# A nanobody against chloramphenicol acetyltransferase

The target is a chloramphenicol acetyltransferase from Desulfovibrionaceae, a member of an enzyme family that inactivates the antibiotic chloramphenicol.

Target sequence: MKTLDLHDWPRKSLYDYFRTLPSPHFSLTADVDVTALITKAKPRGIAPFSAVLYAVMRAANRIPEFRQRLDGPDVVEFDTVHPAPTVPIDGDRFAFCYFDYADRWPDFDHACARAIETGKQQTELKDDAAHRLDLVFTTCLPWLHFTSMHHPVQGPDDSFPRVAWGKFTEQNGRWTMPVNLQVHHALADGLHAGRFYQYMQETLDGFE

The binder is a 112-residue nanobody, numbered sequentially along its chain rather than by an antibody scheme.

Starting sequence: EVQLVESGGGLVQAGGSLRLSCVASGITLDDGDGAWYRQPPGNERDWVATIWYDLKIYADSVKGRFTVSRDNAKNTLYLQMNSLEPEDTATYYCWDDDYRIWGQGTLVTVSS

Computed backbone of the complex, before any changes:
Amino acid sequence: MKTLDLHDWPRKSLYDYFRTLPSPHFSLTADVDVTALITKAKPRGIAPFSAVLYAVMRAANRIPEFRQRLDGPDVVEFDTVHPAPTVPIDGDRFAFCYFDYADRWPDFDHACARAIETGKQQTELKDDAAHRLDLVFTTCLPWLHFTSMHHPVQGPDDSFPRVAWGKFTEQNGRWTMPVNLQVHHALADGLHAGRFYQYMQETLDGFE
Amino acid sequence: EVQLVESGGGLVQAGGSLRLSCVASGITLDDGDGAWYRQPPGNERDWVATIWYDLKIYADSVKGRFTVSRDNAKNTLYLQMNSLEPEDTATYYCWDDDYRIWGQGTLVTVSS
Repeated sequence: MKTLDLHDWPRKSLYDYFRTLPSPHFSLTADVDVTALITKAKPRGIAPFSAVLYAVMRAANRIPEFRQRLDGPDVVEFDTVHPAPTVPIDGDRFAFCYFDYADRWPDFDHACARAIETGKQQTELKDDAAHRLDLVFTTCLPWLHFTSMHHPVQGPDDSFPRVAWGKFTEQNGRWTMPVNLQVHHALADGLHAGRFYQYMQETLDGFE
Repeated sequence: EVQLVESGGGLVQAGGSLRLSCVASGITLDDGDGAWYRQPPGNERDWVATIWYDLKIYADSVKGRFTVSRDNAKNTLYLQMNSLEPEDTATYYCWDDDYRIWGQGTLVTVSS
């Protein structure tokens, strides 16, 4: 983790502007192709939840702006950001879970499976995530091929990237899912959002 | 005690049908990622079908003949196998990907 020198920061004027806004977040929803995941990777036993989450987290870790957070008057940048997905539990409820990002797919997949197993056994929220700034919050909505989404935030200084993905749908042999990305505009622009979708697609296409 | 138990295997003539069941105990299947695999004699274990929520996908060799389904009230995963061929002869295994556990298998033999 490092604290950015805001004095010499090329984004300083954009940062100052967006920090004045009461609703500084922007949200994008676009379809992502999952044909390779469904037709090649899943037959080999790759879990869709783990694979999509890996693609999200690998993309987020490749984008410095998605590793940056507001911390009071400061901007900090983490070396690595970690997944904080919701998982469904009994009674139409959700539990929060989180685990350490691993750059190698097998290590990520193993950690994800353990986190899902542990999270499904939870009945109450863990409090130990309250101090962490190095998370990316994610949600899976497998029932709906949504066209837009808005994530709740704690306030105008909430700088966590938030990602959701939806139902896999097939048309003419092509599988897609909607992916929503919501980020703080003081730290990231549409260019960084575009890179996120590009990097996600590269990872998803690379599953064998 | 966590386990998956397959049943419904047996000897069937070509063109016949069987329905396999996989009953889970110690875990709840819910809408999680469940799958069927098969191991033909002397060969490696091959993927057959997957169910996750309402997503159902099949290996090319069984598409149109096999149907995967789940009954959450019975905590049971099913594989309906129609138009069976001798090449479908294998030990069939249930797999739960959320808990990463296998069943013990049930033998299906399809005679000419």

The site on the target includes the stretch from I38 to S50, a helical face from D109 to K120, the loop residues P142, W143, K167 and F168, and W175 on a strand.

Every structure and binding effect described here is computed, not measured. Each variant is built from and compared with the reference, the best design so far. Mutated residues always belong to the binder, and the residues they touch belong to the target.

## CDR2 and the hydrophobic patch

The first variant is Y53I+I57Y+D97W. In CDR2, Y53 rests on P142 and W143 and I57 on I38 and K42, while D97 in CDR3 grazes G45 and A47. With these mutations, the binder is predicted to hold the target far less firmly, and the starting design remains the reference. No reliable binding position emerges. The added bulk at 57 and 97 may crowd the interface, but no single mutation can be blamed.

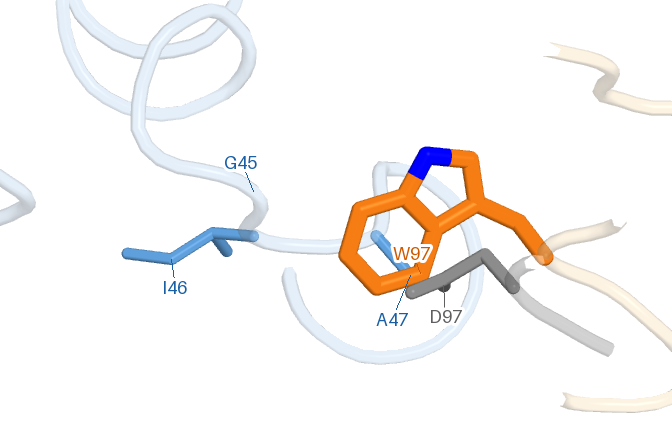
D97W beside target G45, I46 and A47, with the old side chain in gray, the new one in orange and target residues in blue. Here and below, any dashes link polar atoms that lie close in one sampled model; the description keeps to bonds found in a majority of the models.

W52Y+I57H changes W52, which lies against P48, C140 and F168, and the I57 contact with I38 and K42. The binding outlook is likely negative, so the pair is dropped. The variant's placement is uncertain. Both replacements are more polar and may cover this largely hydrophobic surface less well.

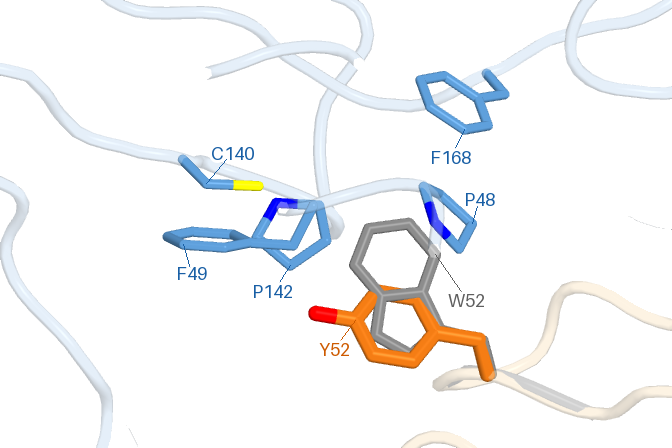
W52Y, overlaid on the earlier design's pose, near target P48, C140 and F168.

Y53F+R100L removes the hydroxyl from the ring on P142 and W143, and replaces a CDR3 arginine that pairs with D109 and leans on A113. Relative to the reference, it makes the predicted interaction far weaker and is discarded. No dependable complex is modelled. Leucine cannot form the salt bridge, a plausible cost, though Y53F may also contribute.

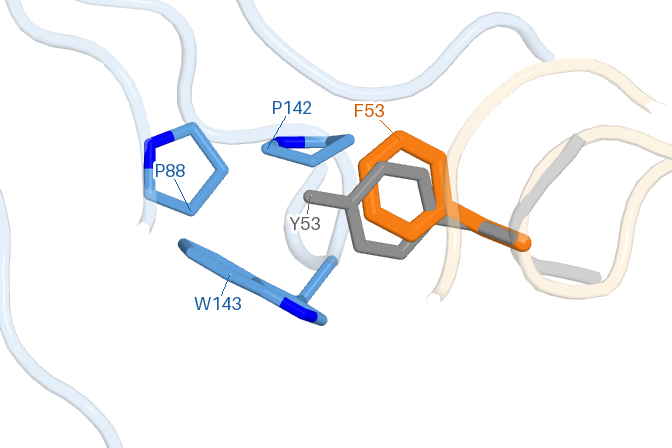
Y53F, overlaid on the earlier design's pose, near target P88, P142 and W143.

Y53E alone puts an acid in place of the tyrosine on P142 and W143. The binder is expected to grip the target far less firmly, and the tyrosine stays. The new contacts cannot be trusted, but pressing a charge against proline and tryptophan would probably cost hydration with little in return.

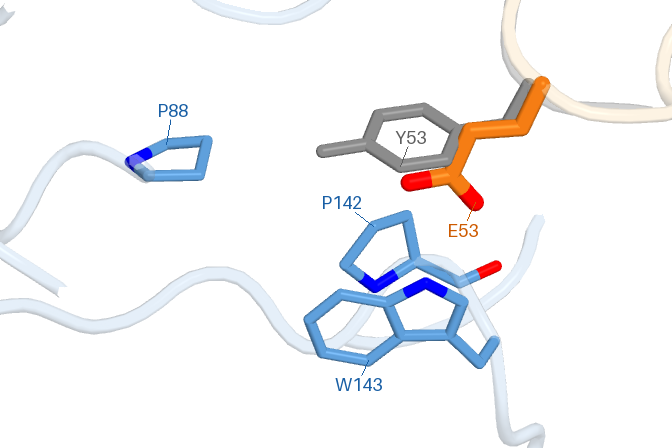
Y53E, overlaid on the earlier design's pose, beside target P142 and W143.

Y53M offers the same two target residues a flexible, nonpolar side chain. The predicted outlook for binding is strongly negative, leaving the reference unchanged. Again there is no convincing fit. Hydrophobicity alone seems insufficient here, and shape or rigidity may matter too.

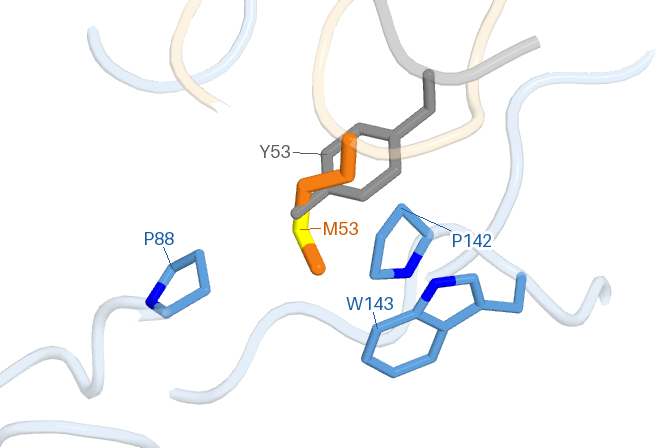
Y53M near target P88, P142 and W143.

## The charged contacts of CDR1 and CDR3

D33N+R100G alters D33 in CDR1, which forms a salt bridge with K42, and R100, which contacts D109 and A113. The computed interaction is weaker than the reference's, and neither mutation is kept. The binder's position becomes doubtful. Both replacements give up a charge pair, which could explain the decline, although their shares cannot be separated.

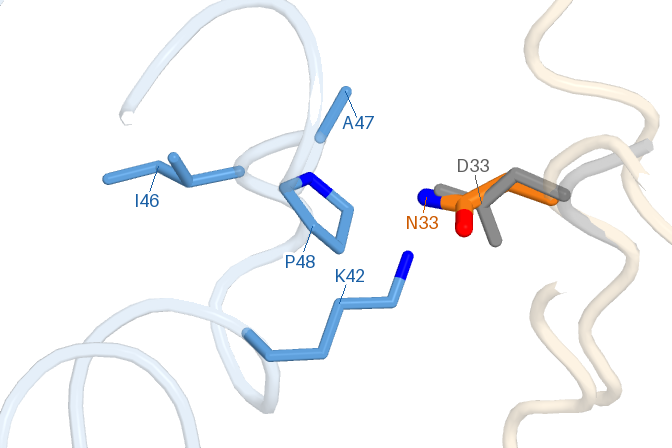
D33N, overlaid on the earlier design's pose, near target K42, I46 and P48.

D33Q changes only the partner of K42, to a longer, neutral amide. With it, the binder is predicted to hold on far less firmly, so D33 stays. No clear binding mode is found. Together with the previous variant, this suggests that the lysine favors a negative charge here over hydrogen bonding alone.

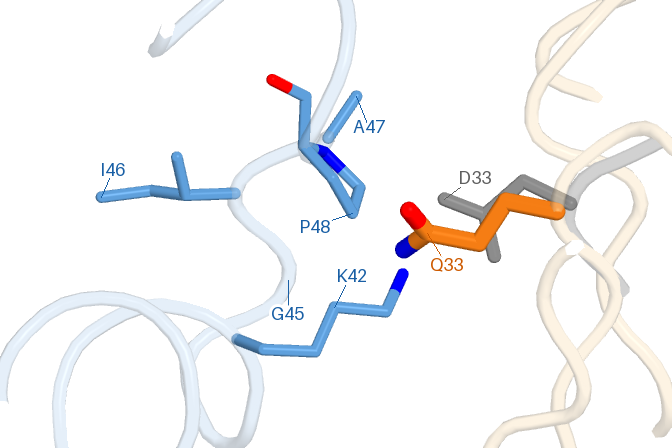
D33Q, overlaid on the earlier design's pose, near target K42, G45 and A47.

D30E+Y53L+Y99I spans all three CDRs. D30 sits close to the like-charged D90, Y53 covers P142 and W143, and Y99 brushes E117 and K120. The outlook is likely very negative for binding, and the variant is set aside. It has no trustworthy placement. Glutamate retains the possible repulsion from D90 while two aromatic rings disappear, but the cause is unresolved.

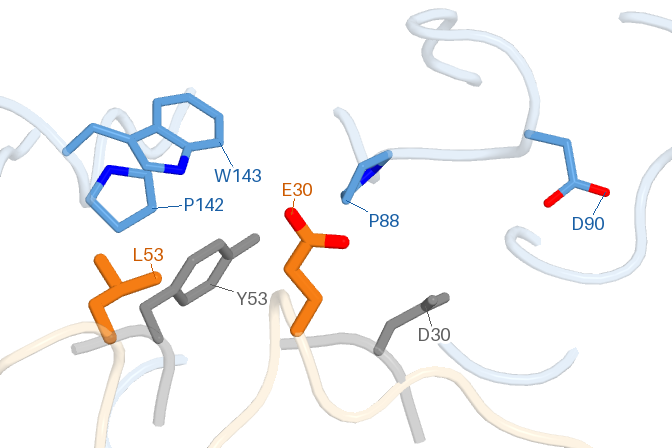
Y53L and D30E with target P88, D90, P142 and W143.

Y99F takes just the hydroxyl from the ring that skims E117 and K120. It leaves the predicted interaction neither stronger nor weaker, and the reference keeps its tyrosine. F99 settles against both residues, presumably along their carbon chains. The hydroxyl appears dispensable, and the closer contact brings no evident gain.

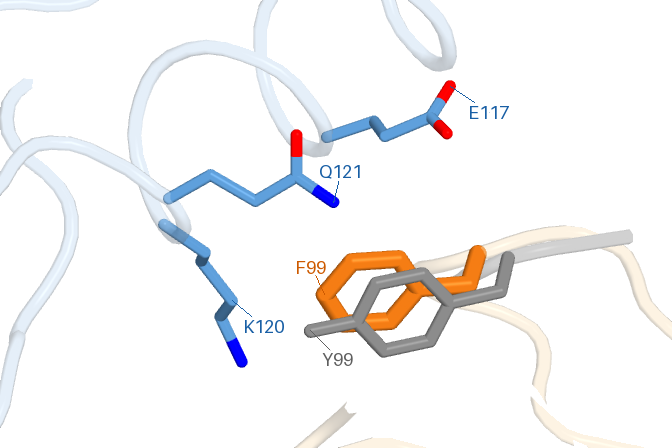
Y99F beside target E117, K120 and Q121.

## CDR2 and the surface around K42

In G34M+T50S+L55S, G34 has no lasting contact with the target, T50 rests against K42, and L55 lies on W175. With this trio, the binder is predicted to hold the target more firmly, and it becomes the reference.

M34 still makes no consistent contact, and the new serines at 50 and 55 only graze K42 and F168, respectively. Their neighbors change, however: the binder's W52 leaves P48 and gains K42, while its I57 reaches W175. The smaller side chains may let CDR2 settle differently, or M34 may act within the nanobody. No variant separates these possibilities.

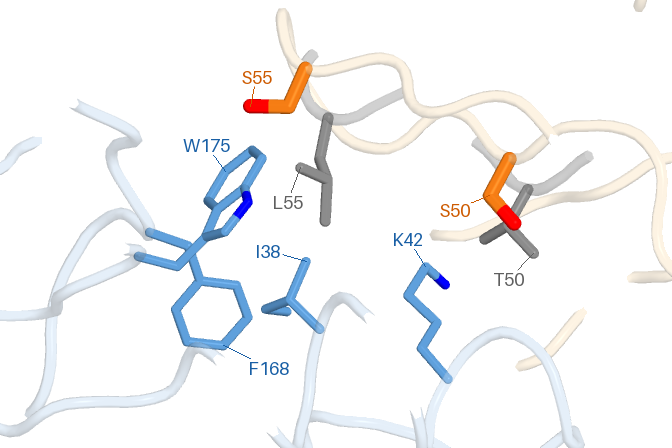
L55S and T50S with target I38, K42, F168 and W175.

Next comes Y53I+D97Q. In the new reference, Y53 packs against P142 and D97 forms a salt bridge with K42. The predicted binding outlook is strongly positive, and both mutations are carried forward.

I53 touches W143 as well as P142, and Q97 lies against A47. The binder's framework residue Y37 gains a hydrogen bond to the backbone of P43, while its D98 loses a salt bridge with K120. Compact, branched isoleucine may fit the patch well, and neutral glutamine may suit the loop around A47. Neither earns the credit alone. Y53I was also in the first variant, so its effect must be read together with the accompanying mutations.

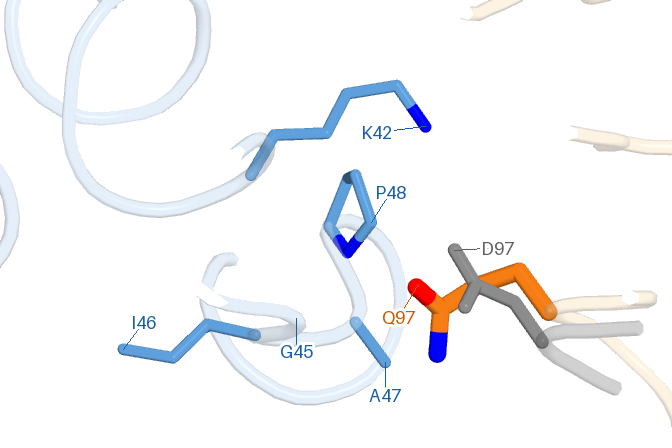
D97Q near target K42, G45, I46 and A47.

W52Y, now on its own, replaces a tryptophan nestled among I38, K42, F168 and W175. It makes the modelled interaction far weaker than the reference's, so W52 is retained. The binder no longer finds a reliable position. Both variants containing Y52 fare worse, suggesting that this surface needs the broader indole ring.

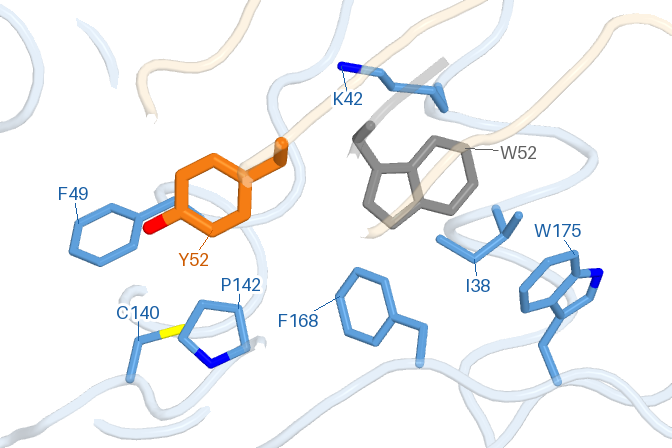
W52Y among target I38, K42, F168 and W175.

S50Y+I53L+D54A changes the binder's S50, in light contact with K42, along with I53 on P142 and W143, and D54, which pairs with K167. The binder is expected to hold the target far less firmly, and the reference stands. Its placement is unresolved. Crowding at 50, altered branching at 53 and the loss of the charge at 54 could each contribute.

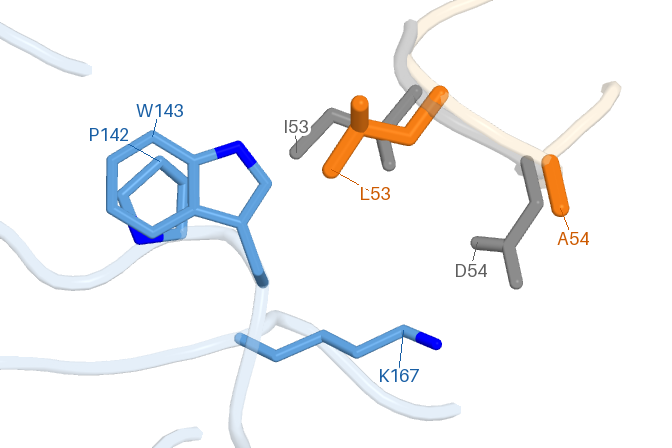
I53L and D54A, overlaid on the earlier design's pose, near target P142, W143 and K167.

## CDR3 and the G45 loop

Q97Y puts an aromatic ring where glutamine touches A47. The binding outlook is likely positive, and this variant becomes the reference.

Y97 lies along K42, G45, I46 and A47 and hydrogen-bonds to the K42 backbone. The binder's Y37 adds hydrogen bonds to the backbone of K42 and G45, and its D98 regains the salt bridge with K120. Tyrosine probably suits this spot because its ring covers the loop while its hydroxyl can reach exposed backbone. Size alone may not be enough, since the earlier variant containing W97 fares poorly, albeit with other mutations.

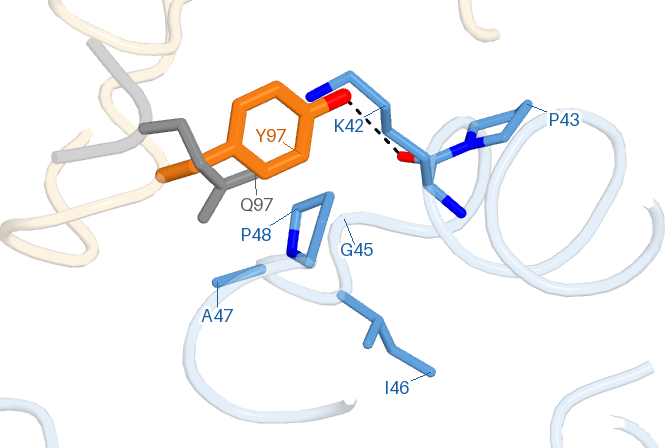
Q97Y beside target K42, G45, I46 and A47.

Y97F+R100S removes that tyrosine's hydroxyl and shortens R100, which in this reference pairs with D109, rests on A113 and hydrogen-bonds to the target's S50. Relative to the reference, the predicted interaction is far weaker, and the pair is not kept. No credible complex is modelled. Lost polar contacts at either position could be responsible.

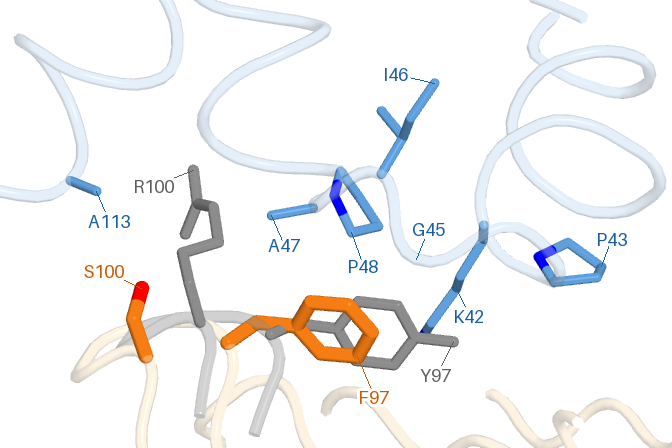
Y97F and R100S with target K42, G45, A47 and A113.

## The whole interface

The best design carries G34M+T50S+Y53I+L55S+D97Y. It is predicted to bind far better than the starting nanobody, and its interface is modelled with confidence.

Final sequence: EVQLVESGGGLVQAGGSLRLSCVASGITLDDGDMAWYRQPPGNERDWVASIWIDSKIYADSVKGRFTVSRDNAKNTLYLQMNSLEPEDTATYYCWDYDYRIWGQGTLVTVSS

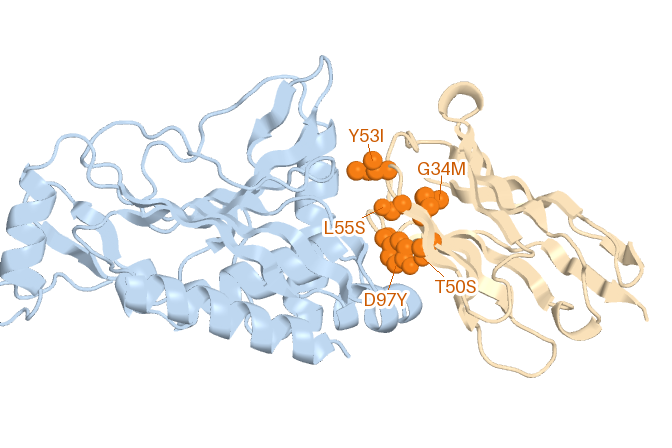
The final complex, with the target in pale blue, the binder in pale orange and side chains that differ from the start as orange spheres.

The predictions favor a binder that surrounds the target's K42 and the loop after it. The binder's D33 supplies a negative charge, Y37 and Y97 hydrogen-bond to the backbone, and W47 rests on P43. In CDR2, they favor the large W52 against K42, F168 and W175, with I57 alongside and I53 on P142 and W143. Small serines at binder positions 50 and 55 are compatible with this arrangement, though their benefit, like that of M34 and I53, appears only in combination.

Elsewhere, the favored design matches charges: binder D54 with K167, D98 with K120, and R100 with D109. Position 99 accepts either tyrosine or phenylalanine.

The clearest changes to avoid are tyrosine at 52, glutamine at 33, and glutamate or methionine at 53. The predictions also favor keeping D54, I57 and R100, with less certainty, because every variant that replaces them changes something else as well.